# Fitting an antibody to a KTSC domain

How does an antibody cover an exposed hydrophobic patch when charged side chains lie right beside it? The patch calls for nonpolar partners, while its neighbors need water or hydrogen bonds. The site considered here, on a KTSC domain-containing protein from Pseudomonadota, poses this problem to an antibody Fv.

Target sequence: MDRYKNLSGQSNVVAYELAQGSISVEFASGTYRTYVYDSNRPGPVMVAELQRLAVAGRGLNSYISSVVKSNFSRKY

Starting design: VH: QITLKESGPTLVKPTQTLTLTCTFSGFSVDDQGVVMSWIRQPPGKALEWLASILAWGLQLYNPSLKSRLTVTKDTSKNQVVLTMTNMDPVDTATYYCARWYTNNLDYWGQGTLVTVSS VL: DIQMTQSPSSLSTSVGDRVTITCRASQDISNKLAWYQQKPGKAPKLLIYDASTLQSGVASRFSGSGSGTDFTFTISSLQPEDVATYFCQQYRTLPFTFGQGTKLEIK

A model of the two together, with the target as the first chain:
Amino acid sequence: MDRYKNLSGQSNVVAYELAQGSISVEFASGTYRTYVYDSNRPGPVMVAELQRLAVAGRGLNSYISSVVKSNFSRKY
Amino acid sequence: QITLKESGPTLVKPTQTLTLTCTFSGFSVDDQGVVMSWIRQPPGKALEWLASILAWGLQLYNPSLKSRLTVTKDTSKNQVVLTMTNMDPVDTATYYCARWYTNNLDYWGQGTLVTVSS
Amino acid sequence: DIQMTQSPSSLSTSVGDRVTITCRASQDISNKLAWYQQKPGKAPKLLIYDASTLQSGVASRFSGSGSGTDFTFTISSLQPEDVATYFCQQYRTLPFTFGQGTKLEIK
């Protein structure tokens, strides 16, 4: 996993892992810490945006909470 | 209530740059989950996805055409603009803009035929 | 890129008949398939998404089924206003790809 830059300083996202057509996102707290987003859920367009925001280090948690919501493939 | 309309030149010469504008109403390109897309259909052939632009600014392009395409948006005008460089007669097609919302292209413009010839 | 093979390419049948159109993907696309209707000179219209979910406002005579690579679109009883070209589209993987279309006509 790569460390999330957290440029805002306010994000609960700590790390992410990019893969072809998917991203895994690790959060600092919660019952589940890792959420997998892939081409099935939420689909390739939202995955591409998630990947862009993860690399940028800003807006990832906001995009998840406001747009993607519960449309993940797996959590653990 | 939701409408989309394509505008731009209907005749373009080879090597010229095509600029098409999609003007829409009934929603904002910045609404959550909205993705604006450009799709074309050559006469008698299948539809081909060209480009999309997301509310948060991501631009996606068909890899086969990526070097020739640019998509931009102007939220205040409810417009999305496609630019395609180095036009060739094989690019003759009807060009559509369409709204992707969540998992589907739910609203389409009526299309504009662009003919590329000398 | 995922190839979408649609059959038949054209179909001529009678009002009231059951119409079946198939779409095959070259790779597994789960249920990420949509069906569109396009009448001559008109915008495409979304009918079905996620293989089997009917879009709001679409007549119940339209249905879809399948997952993976093989998908079916059905009109239970053809109406005169259903004369159109129908095409499928996958959205599991970029680039989005479309079937060639099935032109549906009335005898």

Antibody residues carry the prefix H: for the heavy chain or L: for the light chain, and target residues have no prefix. Numbering runs sequentially along each chain. All structures and binding changes here are computed predictions, with no measurement behind them.

In the starting model, Val45 projects from a target helix toward H:Val35, H:Leu54, H:Leu60 and L:Phe96. The second heavy-chain binding loop, CDR-H2, follows that helix past Ala48, Glu49 and Arg52. The light chain meets Pro44 and a loop bearing Ser39 and Asn40, while CDR-H1 reaches Ser66 and Val67. Each variant is made from the running best and compared with it.

## The helix and the loop before it

The first substitution is H:leucine 58 to phenylalanine, in CDR-H2, where the leucine rests against Ala48, Glu49 and Arg52. The variant is a poorer predicted binder, so the starting design stays. No reliable pose emerges to explain why, although a rigid ring may fit this stretch of helix less easily than leucine does.

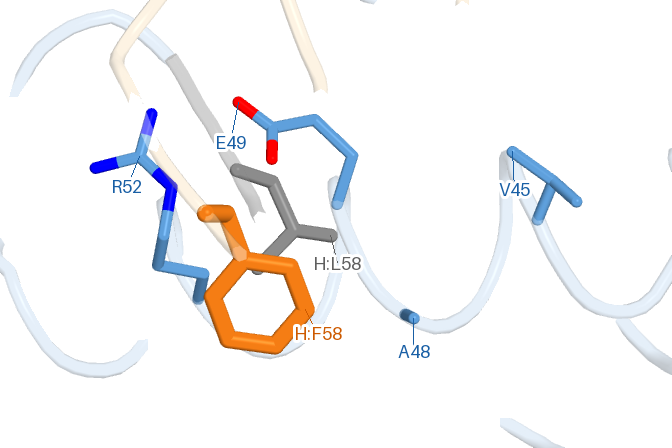
H:leucine 58 to phenylalanine, with the old side chain in gray, the new one in orange, and target residues Val45, Ala48, Glu49 and Arg52 in blue. Dashes in these pictures mark polar contacts in a single prediction; some don't hold up in repeat predictions, and the text doesn't count them.

Next, H:tryptophan 100 to leucine in CDR-H3 comes with L:arginine 92 to tyrosine in CDR-L3. The tryptophan has no consistent target contact, while the arginine hydrogen-bonds to Ser39 and lies against it and Asn40. Predicted binding is much stronger, and both substitutions enter the running best.

H:Leu100 grazes Val45, and L:Tyr92 sits against Ser39 with a backbone hydrogen bond. The unchanged H:Asn103 also gains a hydrogen bond to the backbone of Pro42. Removing the bulky indole may let CDR-H3 settle closer, but the gain cannot be assigned to either substitution alone.

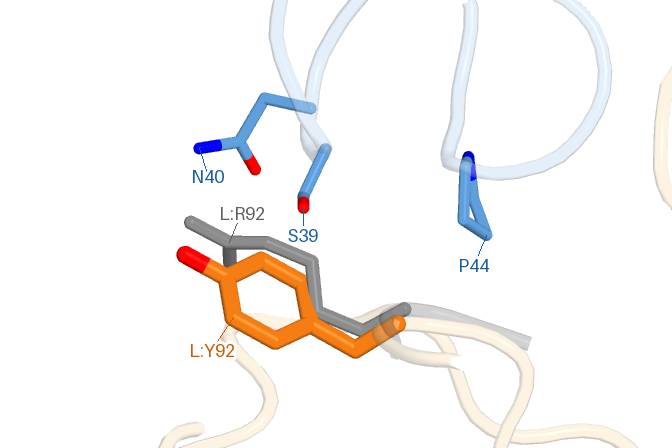
L:arginine 92 to tyrosine, beside Ser39, Asn40 and Pro44.

H:leucine 58 to alanine and L:lysine 32 to glycine trim side chains on opposite sides of the site. The leucine covers Ala48, Glu49 and Arg52, and the CDR-L1 lysine leans on Asn40 and hydrogen-bonds to its backbone. Together they are predicted to impair binding severely, and neither is kept.

H:Ala58 scarcely reaches Glu49 and Arg52, and L:Gly32 loses hold of the target. H:Trp56 trades its Arg52 hydrogen bond and Leu53 contact for packing against Val67, while H:Gln32 gains packing and a hydrogen bond at Ser66. These new contacts apparently cannot replace what is removed.

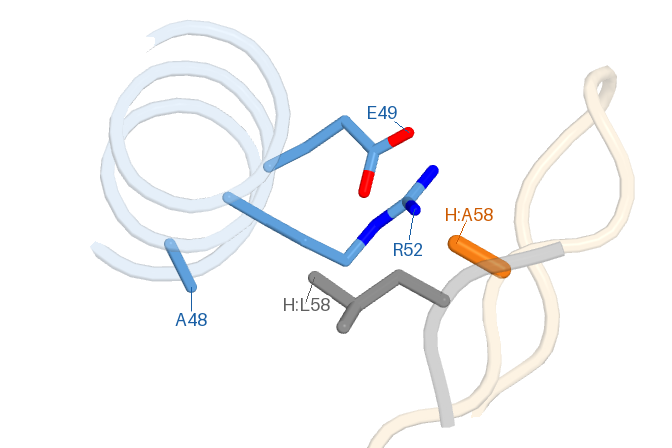
H:leucine 58 to alanine, facing Ala48, Glu49 and Arg52.

## Around Pro42, Pro44 and Val45

In CDR-L3, L:leucine 94 to phenylalanine and L:phenylalanine 96 to valine alter the residues that meet Pro44 and Val45, respectively. The result is a far poorer predicted binder and is set aside. Its placement on the target is uncertain, so any explanation is tentative: moving the ring along the loop could crowd Pro44 while leaving a gap beside Val45.

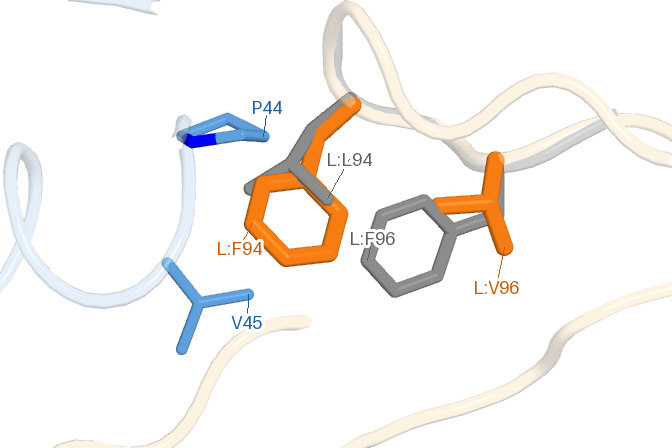
L:leucine 94 to phenylalanine and L:phenylalanine 96 to valine, laid onto the earlier design's pose near Pro44 and Val45.

Another variant combines H:leucine 58 to aspartate with H:asparagine 103 to lysine, replacing the leucine along the helix and the asparagine bonded to the Pro42 backbone. This is predicted to destabilize the complex greatly, and the running best stands. There is no dependable pose from which to read contacts. Aspartate might be repelled by Glu49 despite the nearby Arg52, and lysine may be too long to reproduce the asparagine's bond.

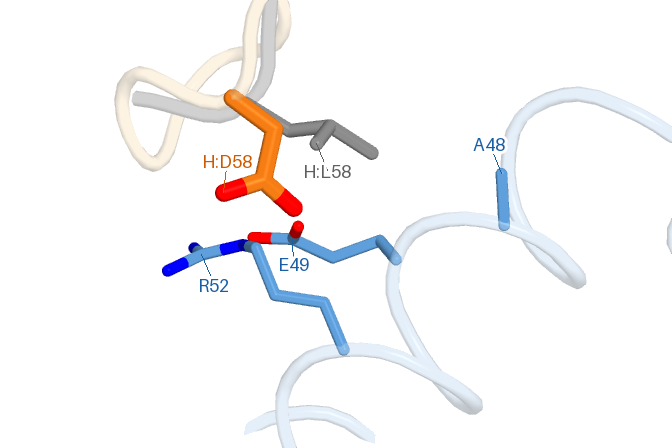
H:leucine 58 to aspartate, superimposed on the earlier design's pose beside Ala48, Glu49 and Arg52.

## From Glu49 across to Pro44

H:tryptophan 56 to serine changes a CDR-H2 residue that spreads over Leu53, Gly59, Ser62 and Tyr63 and makes a backbone hydrogen bond with Arg52. The substitution is predicted to improve binding, and it joins the running best.

H:Ser56 gives up those contacts and hydrogen-bonds to Glu49, while H:Gln32 comes to rest against Ser66. With no other substitution present, the credit belongs to this one. A small hydroxyl plausibly suits the carboxylate of Glu49, and the indole may have been awkward to accommodate. Touching more of the target does not always make a residue the better choice.

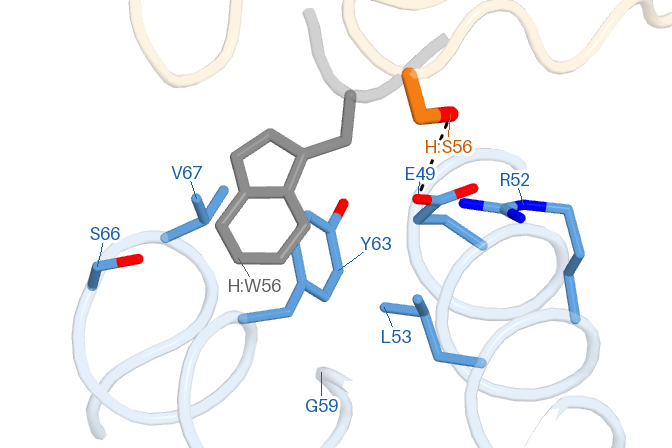
H:tryptophan 56 to serine, among target residues including Glu49, Arg52, Leu53 and Tyr63.

H:threonine 102 to leucine is paired with L:leucine 94 to aspartate. The CDR-H3 threonine has no regular partner on the target, whereas the light-chain leucine covers Pro44. Predicted binding is much weaker, and the pair is dropped.

H:Leu102 only brushes Met46, and L:Asp94 keeps just a trace of the Pro44 contact, though L:Phe96 now reaches that proline. A likely cost is placing a carboxylate against a nonpolar ring that cannot donate a hydrogen bond, but the heavy-chain change may contribute too.

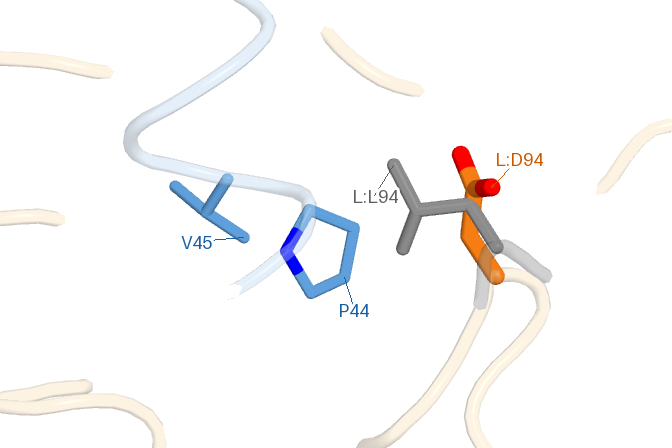
L:leucine 94 to aspartate, next to Pro44 and Val45.

## The rims at Ser39 and Val67

H:glycine 33 to lysine, in CDR-H1, accompanies L:tyrosine 92 to proline. The glycine just skims Val67, and the tyrosine lies against Ser39 and Asn40 with its backbone bond to Ser39. The combination is predicted to be neutral and is not carried forward.

H:Lys33 packs against Val67 but brings its positive charge near Lys69. L:Pro92 makes only glancing contact with Ser39, Asn40 and Pro44. Elsewhere, H:Gln32 moves from Ser66 to Tyr63, H:Leu58 leaves Glu49, and L:Ser30 loses its hydrogen bond to Asn40. Gains and losses may cancel, or these contacts may count for little.

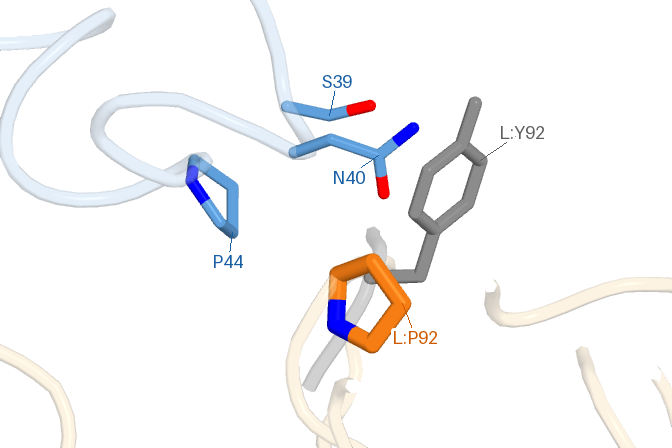
L:tyrosine 92 to proline, with Ser39, Asn40 and Pro44.

Also in CDR-H1, H:glutamine 32 to proline replaces a side chain lying across Ser66 and Val67. Predicted binding is essentially unchanged, so glutamine stays. The proline hardly reaches either residue, and H:Ser56 picks up a hydrogen bond to Arg52. The glutamine's packing seems dispensable, unless the new bond makes up for it.

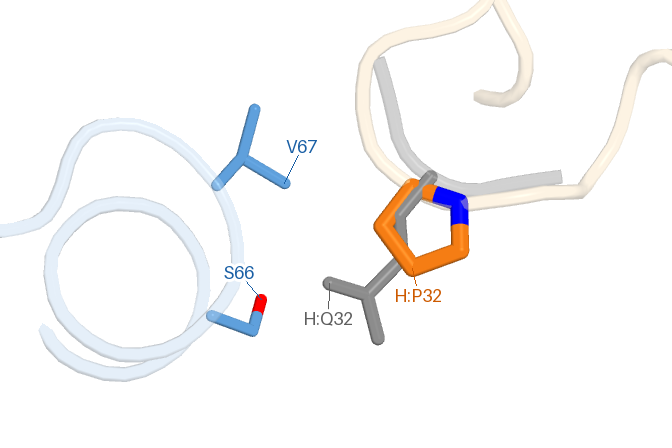
H:glutamine 32 to proline, opposite Ser66 and Val67.

## The CDR-H1 and CDR-H2 surface

H:valine 35 to glutamine and H:leucine 60 to glycine both change residues that press against Val45. They are predicted to be strongly deleterious and are discarded. The variant cannot be placed with confidence. A polar amide on one side and a missing side chain on the other would probably spoil the nonpolar pocket around Val45.

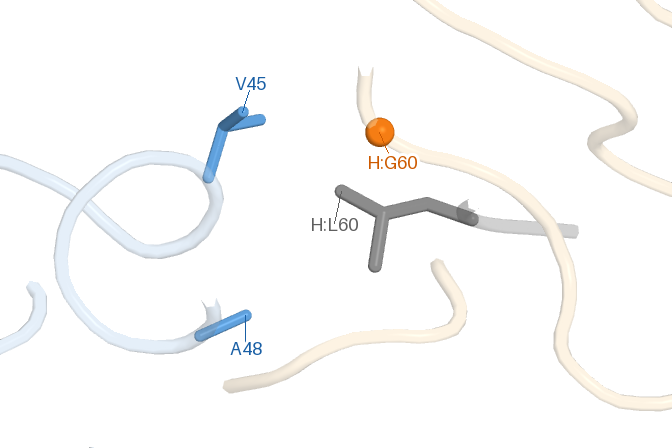
H:leucine 60 to glycine, near Val45 and Ala48.

In the same loops, H:valine 29 to leucine and H:alanine 55 to lysine alter residues with no lasting target contact. Predicted binding stays about level, and the running best is retained. Neither new side chain engages the target, which probably explains the tolerance.

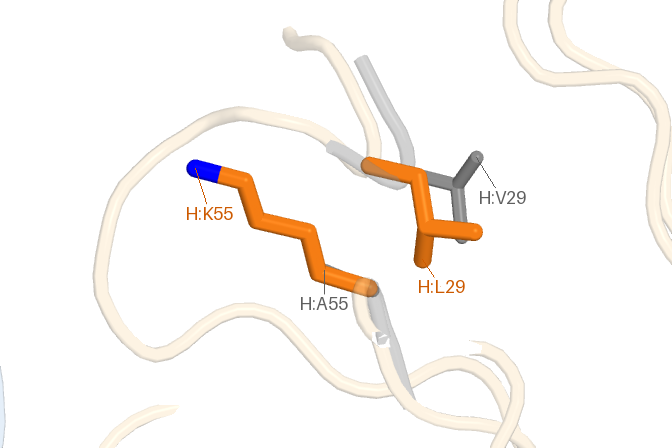
H:valine 29 to leucine and H:alanine 55 to lysine, with no target residue near enough to draw.

## The helix face and Asn40

H:leucine 58 to asparagine comes with H:leucine 100 to lysine. In the running best, the former leucine spans Ala48, Glu49 and Arg52, and the latter now sits against Val45. This variant is a much poorer predicted binder, and both leucines stay.

H:Asn58 hydrogen-bonds to Glu49 and still meets Arg52 but no longer covers Ala48, while H:Lys100 has little contact with Val45. The new bond seems insufficient to pay for lost nonpolar packing and a charge beside the hydrophobic patch.

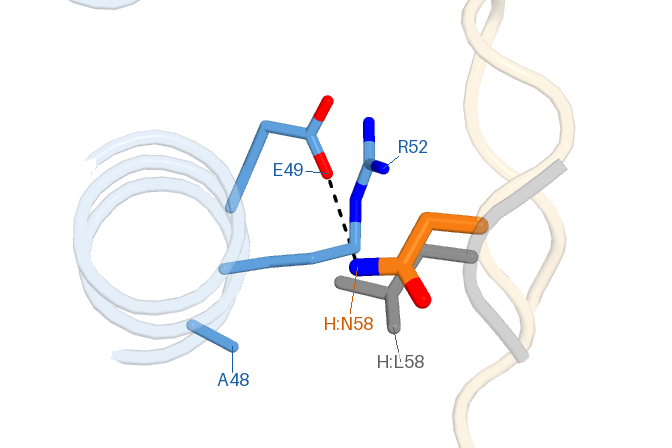
H:leucine 58 to asparagine, alongside Ala48, Glu49 and Arg52.

The next pair is H:leucine 54 to histidine and L:lysine 32 to alanine. This CDR-H2 leucine bridges Val45 and Glu49, and the lysine holds Asn40 through packing and a bond to its backbone. Predicted binding weakens sharply, so neither is adopted.

H:His54 keeps Glu49 but loses Val45, and L:Ala32 makes no stable contact. H:Ser56 gains a bond to Arg52 as H:Gln32 slips off Ser66. Uncovering Val45, releasing Asn40, or both could account for the decline.

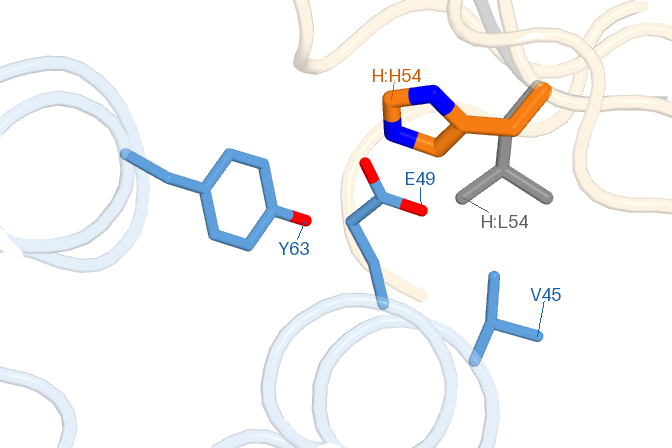
H:leucine 54 to histidine, with Val45, Glu49 and Tyr63.

H:leucine 54 to phenylalanine revisits the bridge between Val45 and Glu49, this time with L:tyrosine 92 to isoleucine at the contact with Ser39 and Asn40. The pair is predicted to destabilize the complex markedly and is left behind.

H:Phe54 touches the same residues as leucine did, while L:Ile92 retains Asn40 but loses Ser39. H:Gln32 swaps packing for a hydrogen bond at Ser66, and H:Ser56 bonds to Arg52. These contacts do not readily explain so large a drop. Since the L:Pro92 variant lost the Ser39 bond without a net penalty, a poor fit of the ring is plausible, though unproven.

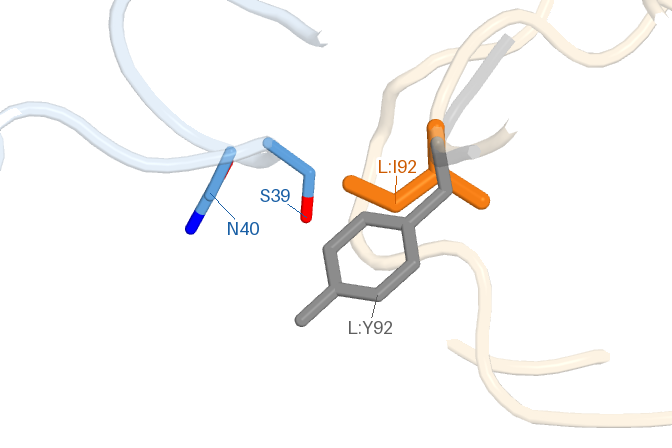
L:tyrosine 92 to isoleucine, beside Ser39 and Asn40.

## The heavy chain against both helices

H:valine 29 to leucine returns, now with H:glycine 33 to leucine. The valine has no settled target contact, and the glycine lightly touches Val67. This variant is a better predicted binder and becomes the running best.

H:Leu29 remains out of contact, H:Leu33 brushes Met46 and Val67, and H:Gln32 loses its packing against Ser66. Because H:Leu29 appeared earlier in a neutral pair, H:Leu33 is the likelier contributor, though it is never tested alone. Such faint contacts explain little, and replacing a flexible glycine may instead help by steadying the loop.

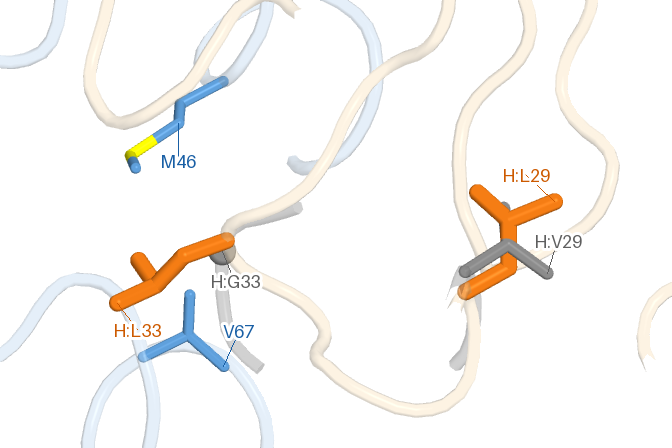
H:glycine 33 to leucine and H:valine 29 to leucine, shown with Met46 and Val67.

H:serine 56 to tyrosine and H:asparagine 103 to isoleucine replace the hydrogen-bond partners of Glu49 and the Pro42 backbone. They are predicted to impair binding greatly, leaving the running best as it is.

H:Tyr56 finds no steady partner, H:Ile103 merely grazes Pro42, and H:Leu100 comes away from Val45. Losing the hydrogen bonds is a likely cause, and the change at H:Leu100 suggests that small polar residues may also help position their nonpolar neighbors.

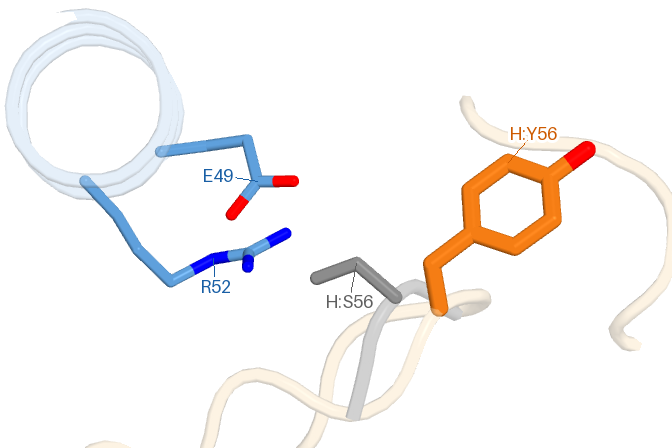
H:serine 56 to tyrosine, near Glu49 and Arg52.

H:leucine 60 to phenylalanine changes a CDR-H2 residue that rests on Val45. Predicted binding is far weaker, and leucine is kept. The ring reaches both Val45 and Ala48, but H:Leu100 loses its own contact with Val45. The larger side chain probably disturbs the shared pocket, so hydrophobicity alone appears insufficient here.

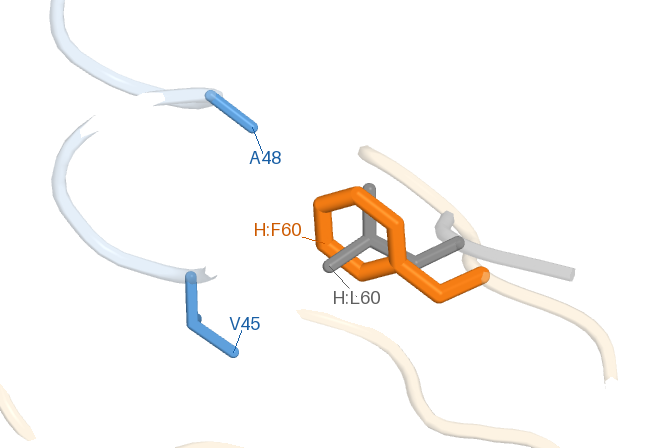
H:leucine 60 to phenylalanine, against Val45 and Ala48.

## The whole interface

The best design overall carries H:valine 29 to leucine, H:glycine 33 to leucine, H:tryptophan 56 to serine, H:tryptophan 100 to leucine and L:arginine 92 to tyrosine. It is a far better predicted binder than the starting design, and its interface is modelled with confidence.

Final design: VH: QITLKESGPTLVKPTQTLTLTCTFSGFSLDDQLVVMSWIRQPPGKALEWLASILASGLQLYNPSLKSRLTVTKDTSKNQVVLTMTNMDPVDTATYYCARLYTNNLDYWGQGTLVTVSS VL: DIQMTQSPSSLSTSVGDRVTITCRASQDISNKLAWYQQKPGKAPKLLIYDASTLQSGVASRFSGSGSGTDFTFTISSLQPEDVATYFCQQYYTLPFTFGQGTKLEIK

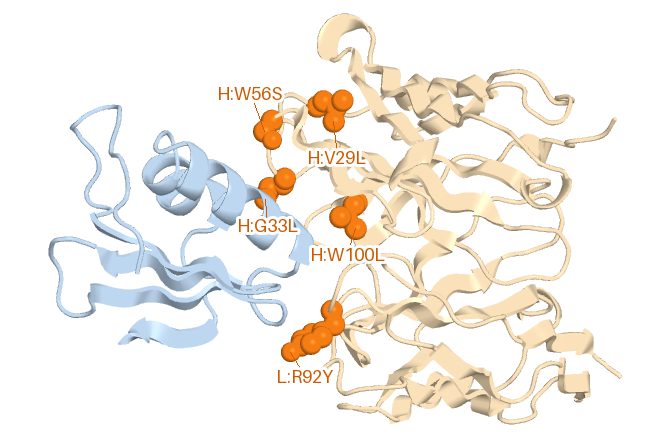
The final complex, with the target in pale blue, the antibody in pale orange, and side chains that differ from the start as orange spheres.

The predictions favor a closely fitted nonpolar pocket around Val45, built from H:Val35, H:Leu54, H:Leu60, H:Leu100 and L:Phe96, with L:Leu94 covering Pro44. Farther along the helix they favor leucine at H:58, even between charged target residues. Around this core they favor well-placed polar groups: H:Ser56 for Glu49, H:Asn103 for the Pro42 backbone, and L:Lys32 for the Asn40 backbone.

The rims look more forgiving. H:32 accepts proline, leucine appears to suit H:33, and L:Tyr92 fits against Ser39 without clearly being essential.

The clearest things to avoid, each tested alone, are phenylalanine at H:58 or H:60 and tryptophan in place of serine at H:56. Paired substitutions, where blame is less certain, also argue against shrinking the core side chains, making them polar or charged, and cutting back L:Lys32. For this target, the predictions favor mostly medium-sized aliphatic side chains on the helix, with hydrogen-bond partners of the right reach around them.